# Mutating a nanobody against CheW

The target is the chemotaxis protein CheW from Methanomicrobiales.

Target sequence: MHDVVEFALGKENYALDIEYAREIVEMMPITPIPRAPHYLKGIINLRGEITNILDINQMLGISASTEFGGKKIIILSPEACGGENIGIIVDDVYSVIQIHEADIEHLGDSITELSGYIKGILQVSGRGLTEKKDEKNLLIWIDIYRLLSDLLGE

Starting nanobody, numbered sequentially along its chain: QVKLQESGGGLVQPGESLTLSCAVSVRDFSKLLMGWYRQAPGKQREMVASITMSGRTRYLDSVKGRFTVSRDNTKNTVKLQMNSLKPEDTAIYYCNAREFRDGTISEYWGQGTQVTVSS

Modelled complex:
């Protein structure tokens, strides 16, 4: 059994393991850093701590969203990012859900080479807050630890 | 809205055991990710152990096999069993909670309890 944070990025819904999510904050102005890599949107001052804000869209092959409002930043725990203060921009955060092993579709070798950052596909009922839907939603379960390790040149 | 109170710290000899306890005051304990952190003088605070809502645990490598974290959802408590204590385990130990509610995660800390292992 796994506990995951459900969030939206681009046109799809994603999940990351709850232990890697420290805090969720509303989008705020980001200070750009000159000549930074394009995945580094900049920095914020979060209660006196400088936090690097990353855009993971390109690592996932996603076009940037043009929507304002409703965007969130997931502040990651040190275990996800080698002790650095890091946040990622997402379009929205929905819920924390429990995933049973039976609801996990693991990607075969034929797909893993395209997306080494995907742990599997999760089948969930609704958005974790309601049981009215009979249809299951699909979440793309990302390996945030591996994604950040590759992005930051571990 | 979430209040954490640690207990069980103290002074012990190397090789002895202690159990830390964290009493949690909250509306819904089942929605908390719980953890134990420690901070030694002159060092940064580090995660020692965590336990998810589903009971899955993680440990700092240097304490694996010696420390065990557990939770009791009926008593709203989290415990850290510390066996084979070493002088290097001397620190203030903090209970930590992350609460998910209304599309956000909030983090809460206890005041800490001192654990001292004599050299």
């Amino acid at each position: 059994m796994h506990d995951v944070v459900e969030f939206a990025l681009g046109k799809e819904n994603y999940a990351l393991d709850i232990e890697y999510a420290r805090e969720i904050v509303e989008m705020m102005p980001i200070t750009p850093i000159p000549r930074a890599p394009h995945y580094l949107k900049g920095i914020i001052n979060l209660r006196g701590e400088i936090t690097n804000i990353l855009d993971i869209n390109q690592m996932l092959g996603i076009s940037a969203s043009t929507e304002f409002g409703g965007k969130k930043i997931i502040i990651l725990s040190p275990e996800a990012c080698g002790g650095e203060n890091i946040g990622i921009i997402v379009d929205d955060v929905y819920s924390v859900i429990q995933i049973h092993e039976a609801d996990i579709e693991h990607l075969g070798d034929s797909i893993t080479e395209l997306s080494g950052y995907i742990k599997g596909i999760l089948q969930v009922s609704g958005r974790g807050l309601t049981e009215k839907k009979d249809e299951k939603n699909l979440l793309i379960w990302i390996d945030i630890y591996r994604l950040l390790s590759d992005l930051l040149g571990e | 809205q979430v209040k954490l109170q640690e207990s069980g710290g103290g002074l012990v000899q190397p090789g002895e055991s202690l159990t830390l306890s964290c009493a949690v005051s909250v509306r819904d304990f089942s929605k908390l990710l719980m953890g134990w952190y420690r901070q030694a003088p002159g060092k940064q605070r580090e995660m020692v152990a965590s336990i998810t809502m589903s009971g899955r645990t993680r440990y700092l490598d240097s304490v694996k096999g010696r420390f065990t974290v557990s939770r009791d959802n009926t008593k709203n408590t989290v415990k850290l069993q510390m066996n084979s204590l070493k002088p290097e385990d001397t620190a203030i130990y903090y209970c930590n909670a992350r609460e998910f509610r209304d599309g956000t995660i909030s983090e809460y800390w206890g005041q800490g309890t001192q654990v001292t292992v004599s050299s």

All structures and binding outcomes here come from computation, and none has been measured.

## CDR1 and CDR2 around the target's Asp3 and Ile18

Step 1. In CDR2 of the starting nanobody, our first parent, Met53 packs on the target's Asp3 and Ile18. What does lysine in its place do?

Result: The predicted effect is strongly negative, and no reliable pose emerges. Lysine could pair with Asp3, but its charge may be costly to bury against the nonpolar Ile18.

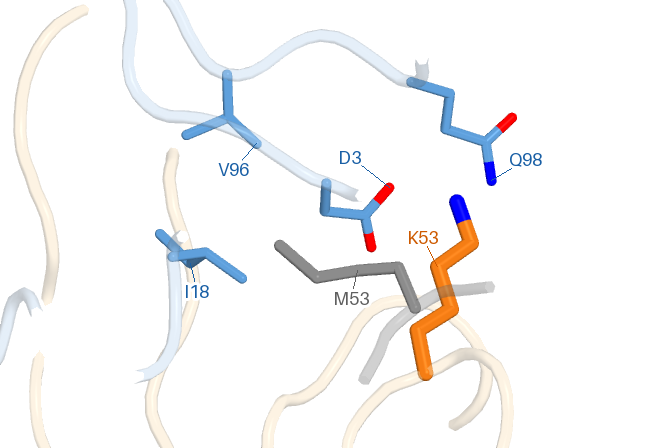
Lysine in place of Met53 near Asp3 and Ile18, with the old side chain gray, the new one orange and target residues blue. These views use one predicted model apiece and draw its polar contacts as dashes; the description keeps to bonds found in a majority of the models.

Step 2. Leu33 in CDR1 rests against the target's helical residues Ile18 and Glu19. How does alanine fare in its place?

Result: It scores far below the parent, with no dependable binding mode. A methyl group probably cannot fill the space that leucine occupies.

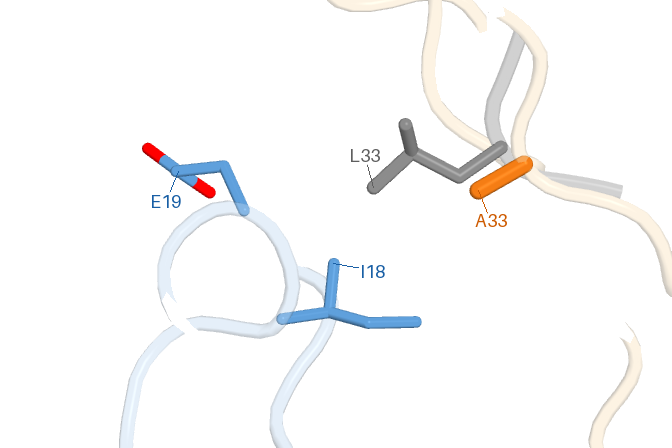
Alanine in place of Leu33, with the target's Ile18 and Glu19.

Step 3. Thr52 in CDR2 hydrogen-bonds to the target's Asp3 and touches Glu19. What if histidine takes its place?

Result: The variant underperforms badly in silico and cannot be placed with confidence. Histidine can donate a hydrogen bond too, but its ring is probably too bulky to reproduce threonine's geometry.

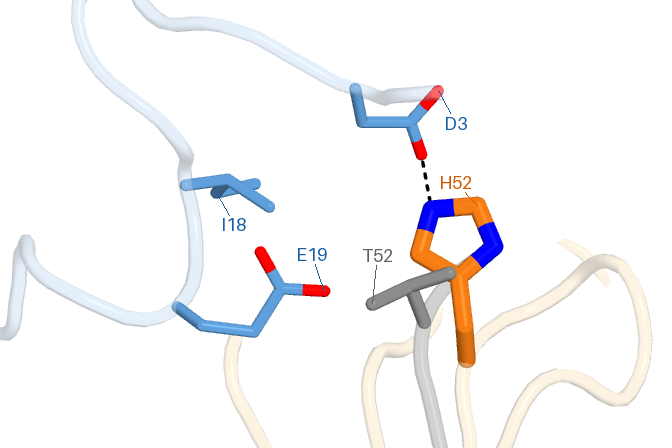
Histidine in place of Thr52, with the target's Asp3, Ile18 and Glu19.

Step 4. Leu33 meets the target's Ile18 and Glu19, while Ser54 touches Met1 and hydrogen-bonds to Asp3 through both backbone and side chain. What follows from phenylalanine in place of Leu33 plus glutamate in place of Ser54?

Result: The pair scores well below the parent, and its pose is uncertain. Glutamate may repel Asp3 and phenylalanine may crowd the helix, but their effects cannot be separated.

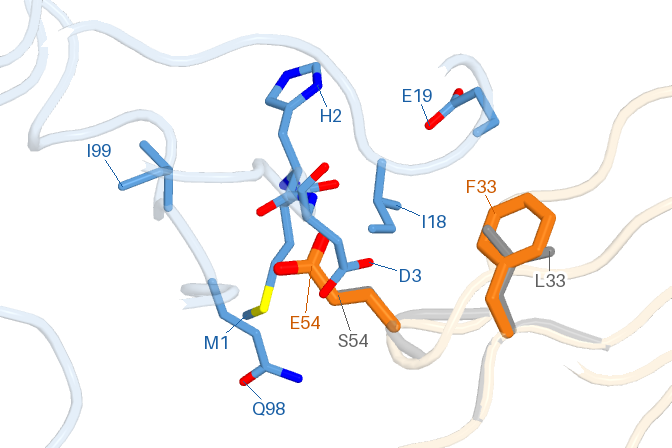
Phenylalanine at 33 and glutamate at 54, laid onto the parent's pose near the target's Met1, Asp3, Ile18 and Glu19.

## CDR3 and CDR2 along the target's strands

Step 5. Gly103 in CDR3 only grazes the target's Ile24, Lys72, Val93 and Tyr94. How does isoleucine in its place compare?

Result: The predicted effect is negative. Isoleucine does pack on Val93, so the contacts alone do not explain the loss. The loop may need the backbone freedom of glycine.

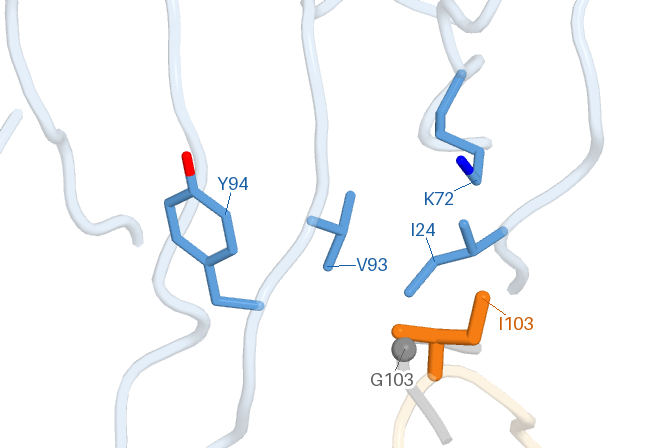
Isoleucine in place of Gly103, with the target's Ile24, Lys72, Val93 and Tyr94.

Step 6. Arg56 in CDR2 lies against the target's His2, and Phe100 in CDR3 against Val96. What happens with leucine in place of Arg56 and serine in place of Phe100?

Result: This variant falls far below the parent's score, with no trustworthy pose. It gives up both a positive charge near an acidic patch and a large nonpolar ring, and either could matter.

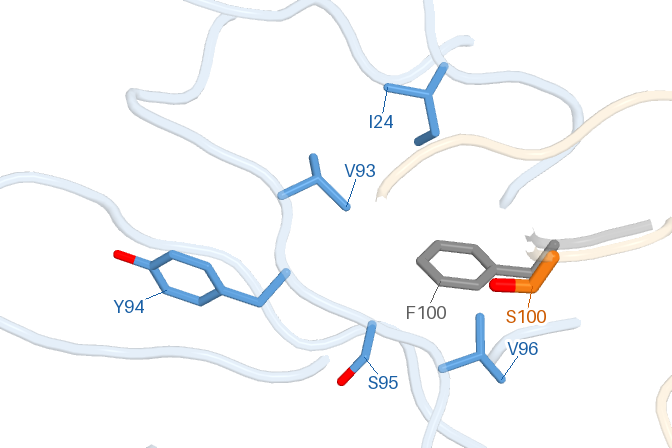
Serine in place of Phe100, with the target's Ile24, Val93 and Val96.

Step 7. Ser54 sits by the target's Met1 and hydrogen-bonds to Asp3. What about tyrosine, another hydroxyl-bearing residue, in its place?

Result: Tyrosine greatly underperforms serine in silico, leaving the pose unresolved. Its hydroxyl lies much farther from the backbone, probably too far to make the same bond to Asp3.

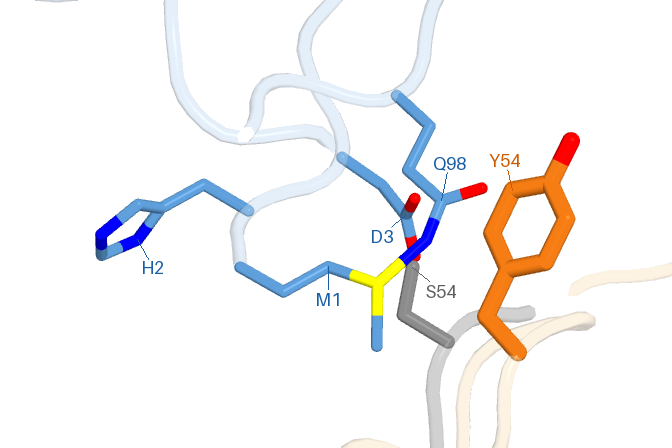
Tyrosine in place of Ser54, with the target's Met1, His2, Asp3 and Gln98.

Step 8. Arg98 in CDR3 hydrogen-bonds to the backbone of the target's Ala21 and packs on Arg22. How does tyrosine do in its place?

Result: The predicted effect is sharply negative, and no convincing complex forms. A rigid ring likely cannot reach the backbone as arginine's long, flexible side chain does.

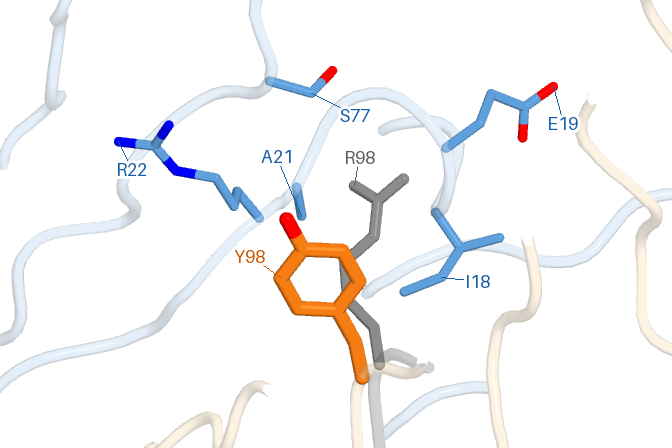
Tyrosine in place of Arg98, laid onto the parent's pose near the target's Ala21 and Arg22.

Step 9. Phe100 packs on the target's Val96. What does leucine in its place do, with no other mutation?

Result: It scores far below the parent and yields no reliable pose. Being nonpolar is apparently not enough here, and the ring's size or flatness may be needed.

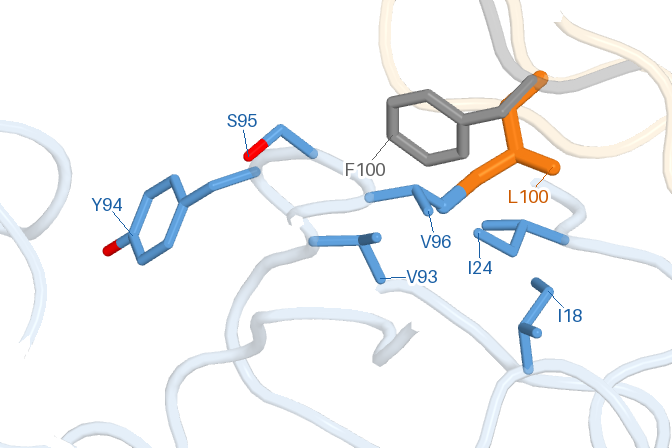
Leucine in place of Phe100, with the target's Ile24, Val93, Ser95 and Val96.

Step 10. Thr52 contacts the target's Asp3 and Glu19, and Phe100 contacts Val96. What if methionine in place of Thr52 accompanies leucine in place of Phe100?

Result: The combination underperforms by a wide margin in silico, without a settled pose. Methionine lacks threonine's hydroxyl, but the leucine alone causes a large drop, so we learn only that methionine does not rescue it.

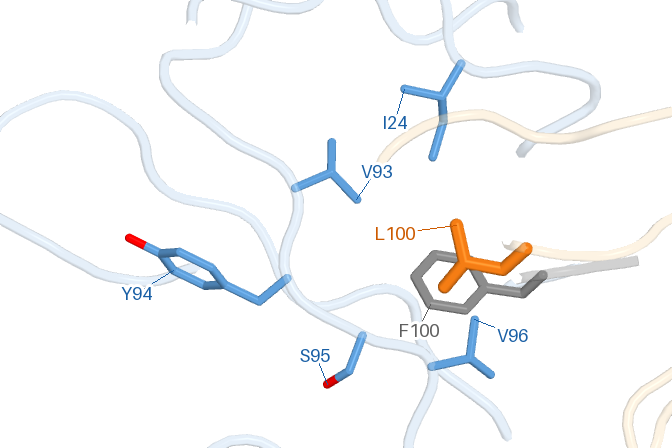
Leucine in place of Phe100, from the double variant laid onto the parent's pose, with the target's Ile24, Val93 and Val96.

Step 11. Gly103 skims the target around Val93 and Tyr94. How does leucine, which branches farther from the backbone than isoleucine, fare in its place?

Result: The predicted effect is heavily negative, and this time the pose is uncertain. Both replacements suggest that this part of the loop tolerates bulk poorly, though why leucine fares worse is unclear.

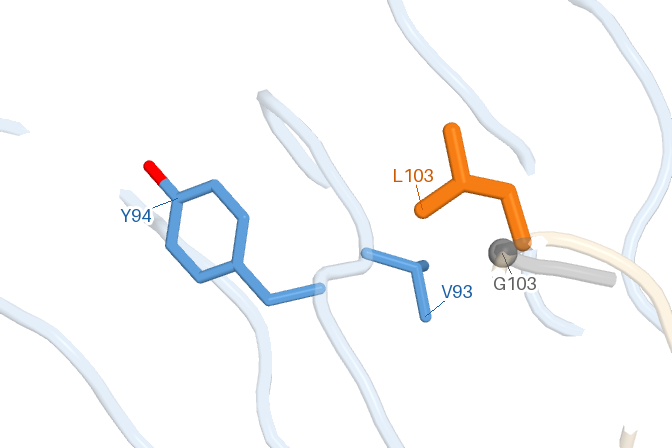
Leucine in place of Gly103, with the target's Val93 and Tyr94.

## CDR2 beside the target's N-terminal strand

Step 12. Met53 packs on the target's Asp3 and Ile18, whereas Thr57, also in CDR2, makes no lasting contact. What comes of proline in place of Met53 and isoleucine in place of Thr57?

Result: The pair far outperforms the parent in silico and becomes the new parent. Pro53 keeps methionine's contacts, Ile57 stays off the target, and the binder's Thr52 now touches Ile18. Proline may stiffen the loop and isoleucine may stabilize the adjoining strand, but neither is tested alone.

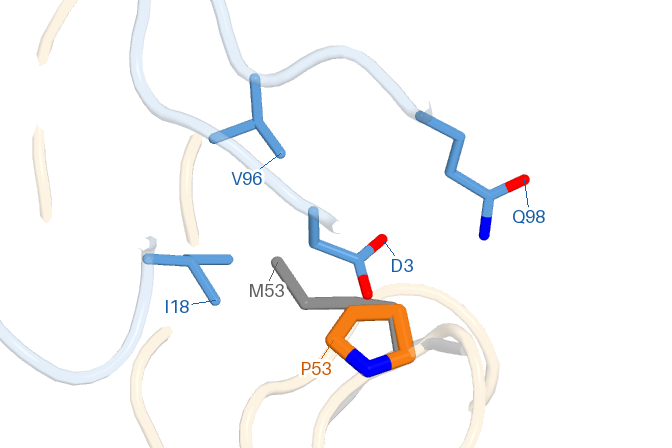
Proline in place of Met53, with the target's Asp3, Ile18, Val96 and Gln98.

## The contact surface from Ile18 to Glu26

Step 13. Ile105 in CDR3 lies along the target's Ala21, Arg22, Glu23 and Ile24. What does its isomer leucine do in its place?

Result: It scores above the parent and is carried forward. Leu105 leaves Arg22, reaches Ile18 and forms a backbone-to-backbone hydrogen bond with Ile24. Moving the branch outward may let the main chain approach the target's strand.

Other contacts shift too. The binder's Thr52 trades Ile18 for Glu19, Leu33 loses Glu19, and Ser54 gains Gln98 but loses a hydrogen bond to the Met1 backbone. The binder's Glu107 comes close to the like-charged Glu23.

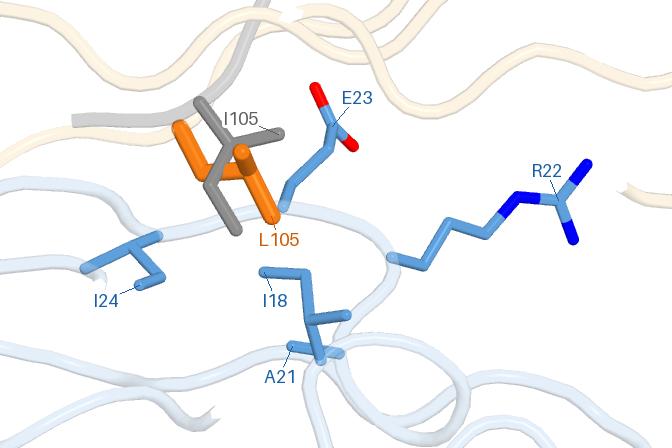
Leucine in place of Ile105, with the target's Ile18, Ala21, Arg22, Glu23 and Ile24.

Step 14. Glu107 in CDR3 packs on the target's Arg22, near Glu23. What happens with the shorter aspartate in its place?

Result: The predicted effect is strongly negative. Asp107 forms a salt bridge with Arg22, but also packs against Glu23. Repulsion between the acids may outweigh the new bridge, although the contacts leave the size of the drop unexplained.

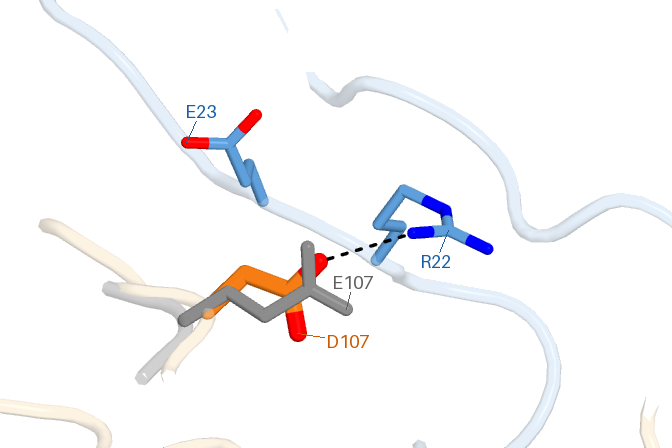
Aspartate in place of Glu107, with the target's Arg22 and Glu23.

Step 15. Leu33 now touches the target's Ile18, and Pro53 touches Asp3. How do phenylalanine in place of Leu33 and threonine in place of Pro53 fare together?

Result: They score far below the parent, with no credible pose. Phenylalanine may be too large, as it may be in step 4, or the loop may miss proline's rigidity. Neither mutation is isolated.

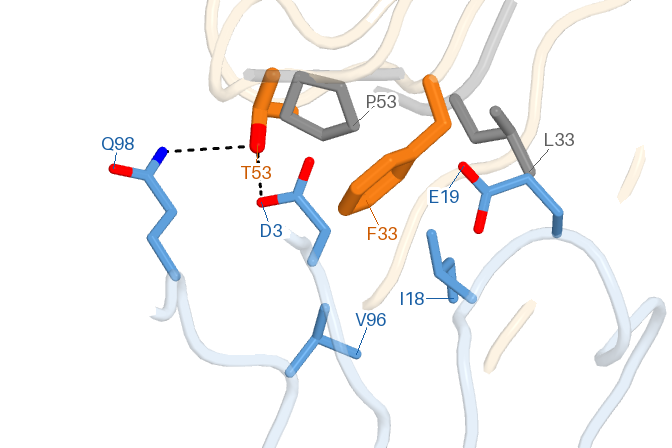
Phenylalanine at 33 and threonine at 53, with the target's Asp3, Ile18 and Glu19.

Step 16. Thr104 in CDR3, which initially hydrogen-bonds to the backbone of the target's Ile24, now only brushes Ile24, Glu26 and Lys72. What does leucine in its place do?

Result: The variant outperforms the parent in silico and replaces it. Leu104 packs on Val25, Glu26 and Lys72, and the binder's Leu105 regains Arg22. Leucine probably covers the valine and the carbon stems of the charged residues, which threonine hardly reaches.

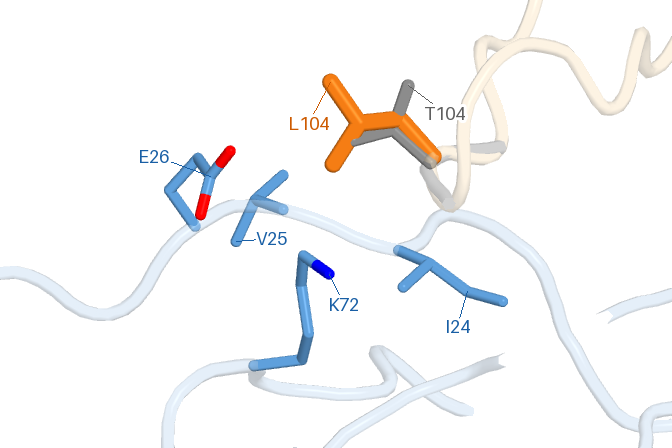
Leucine in place of Thr104, with the target's Ile24, Val25, Glu26 and Lys72.

## CDR2 at the target's Asp3

Step 17. Thr52 and Ser54 both hydrogen-bond to the target's Asp3. Thr52 also packs on Ile18 and Glu19, and Ser54 on Met1 and Gln98. What follows from histidine in place of Thr52 with leucine in place of Ser54?

Result: The predicted effect is severely negative, and no pose is well supported. Both small hydroxyl side chains are gone, which likely disrupts the hold on Asp3. Histidine alone causes a large drop in step 3, so leucine's share is unknown.

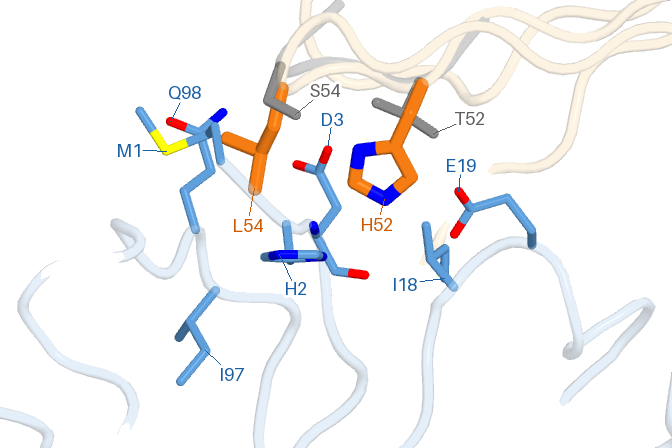
Histidine at 52 and leucine at 54, laid onto the parent's pose near the target's Met1, Asp3, Ile18 and Glu19.

## What CheW wants from a binder

The best design comes from step 16 and carries Pro53, Ile57, Leu104 and Leu105. It scores far above the starting nanobody, and its interface is predicted with confidence.

Final sequence: QVKLQESGGGLVQPGESLTLSCAVSVRDFSKLLMGWYRQAPGKQREMVASITPSGRIRYLDSVKGRFTVSRDNTKNTVKLQMNSLKPEDTAIYYCNAREFRDGLLSEYWGQGTQVTVSS

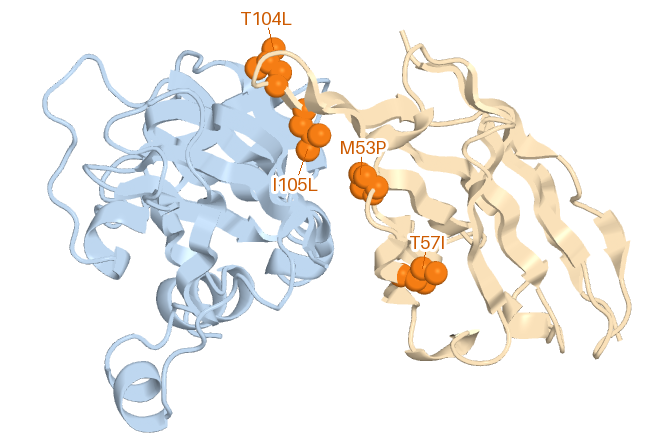
The final complex, with the target pale blue, the binder pale orange and side chains that differ from the start as orange spheres.

At the target's Asp3, the predictions favor small hydrogen-bond donors, Thr52 and Ser54, with Pro53 between them. Proline's benefit is seen only together with Ile57. Nearby, the binder's Arg56 forms a salt bridge with Glu19, and Arg58 packs on the same residue.

On the nonpolar surfaces, the predictions favor specific shapes: Leu33 on the target's Ile18, the Phe100 ring on Ile24, Val93, Ser95 and Val96, and Leu104 over Val25. Leu105 spans Ile18 and Ala21 through Ile24, pairing its backbone with the target's. The binder's Arg98 bonds to the Ala21 backbone, Glu107 rests on Arg22, and the untested framework residue Met47 touches Glu79.

The predictions disfavor bulk at binder positions 52, 54 and 103, smaller side chains at 33 and 100, lysine at 53, tyrosine at 98 and aspartate at 107. An added contact, even a salt bridge, does not by itself mean stronger predicted binding.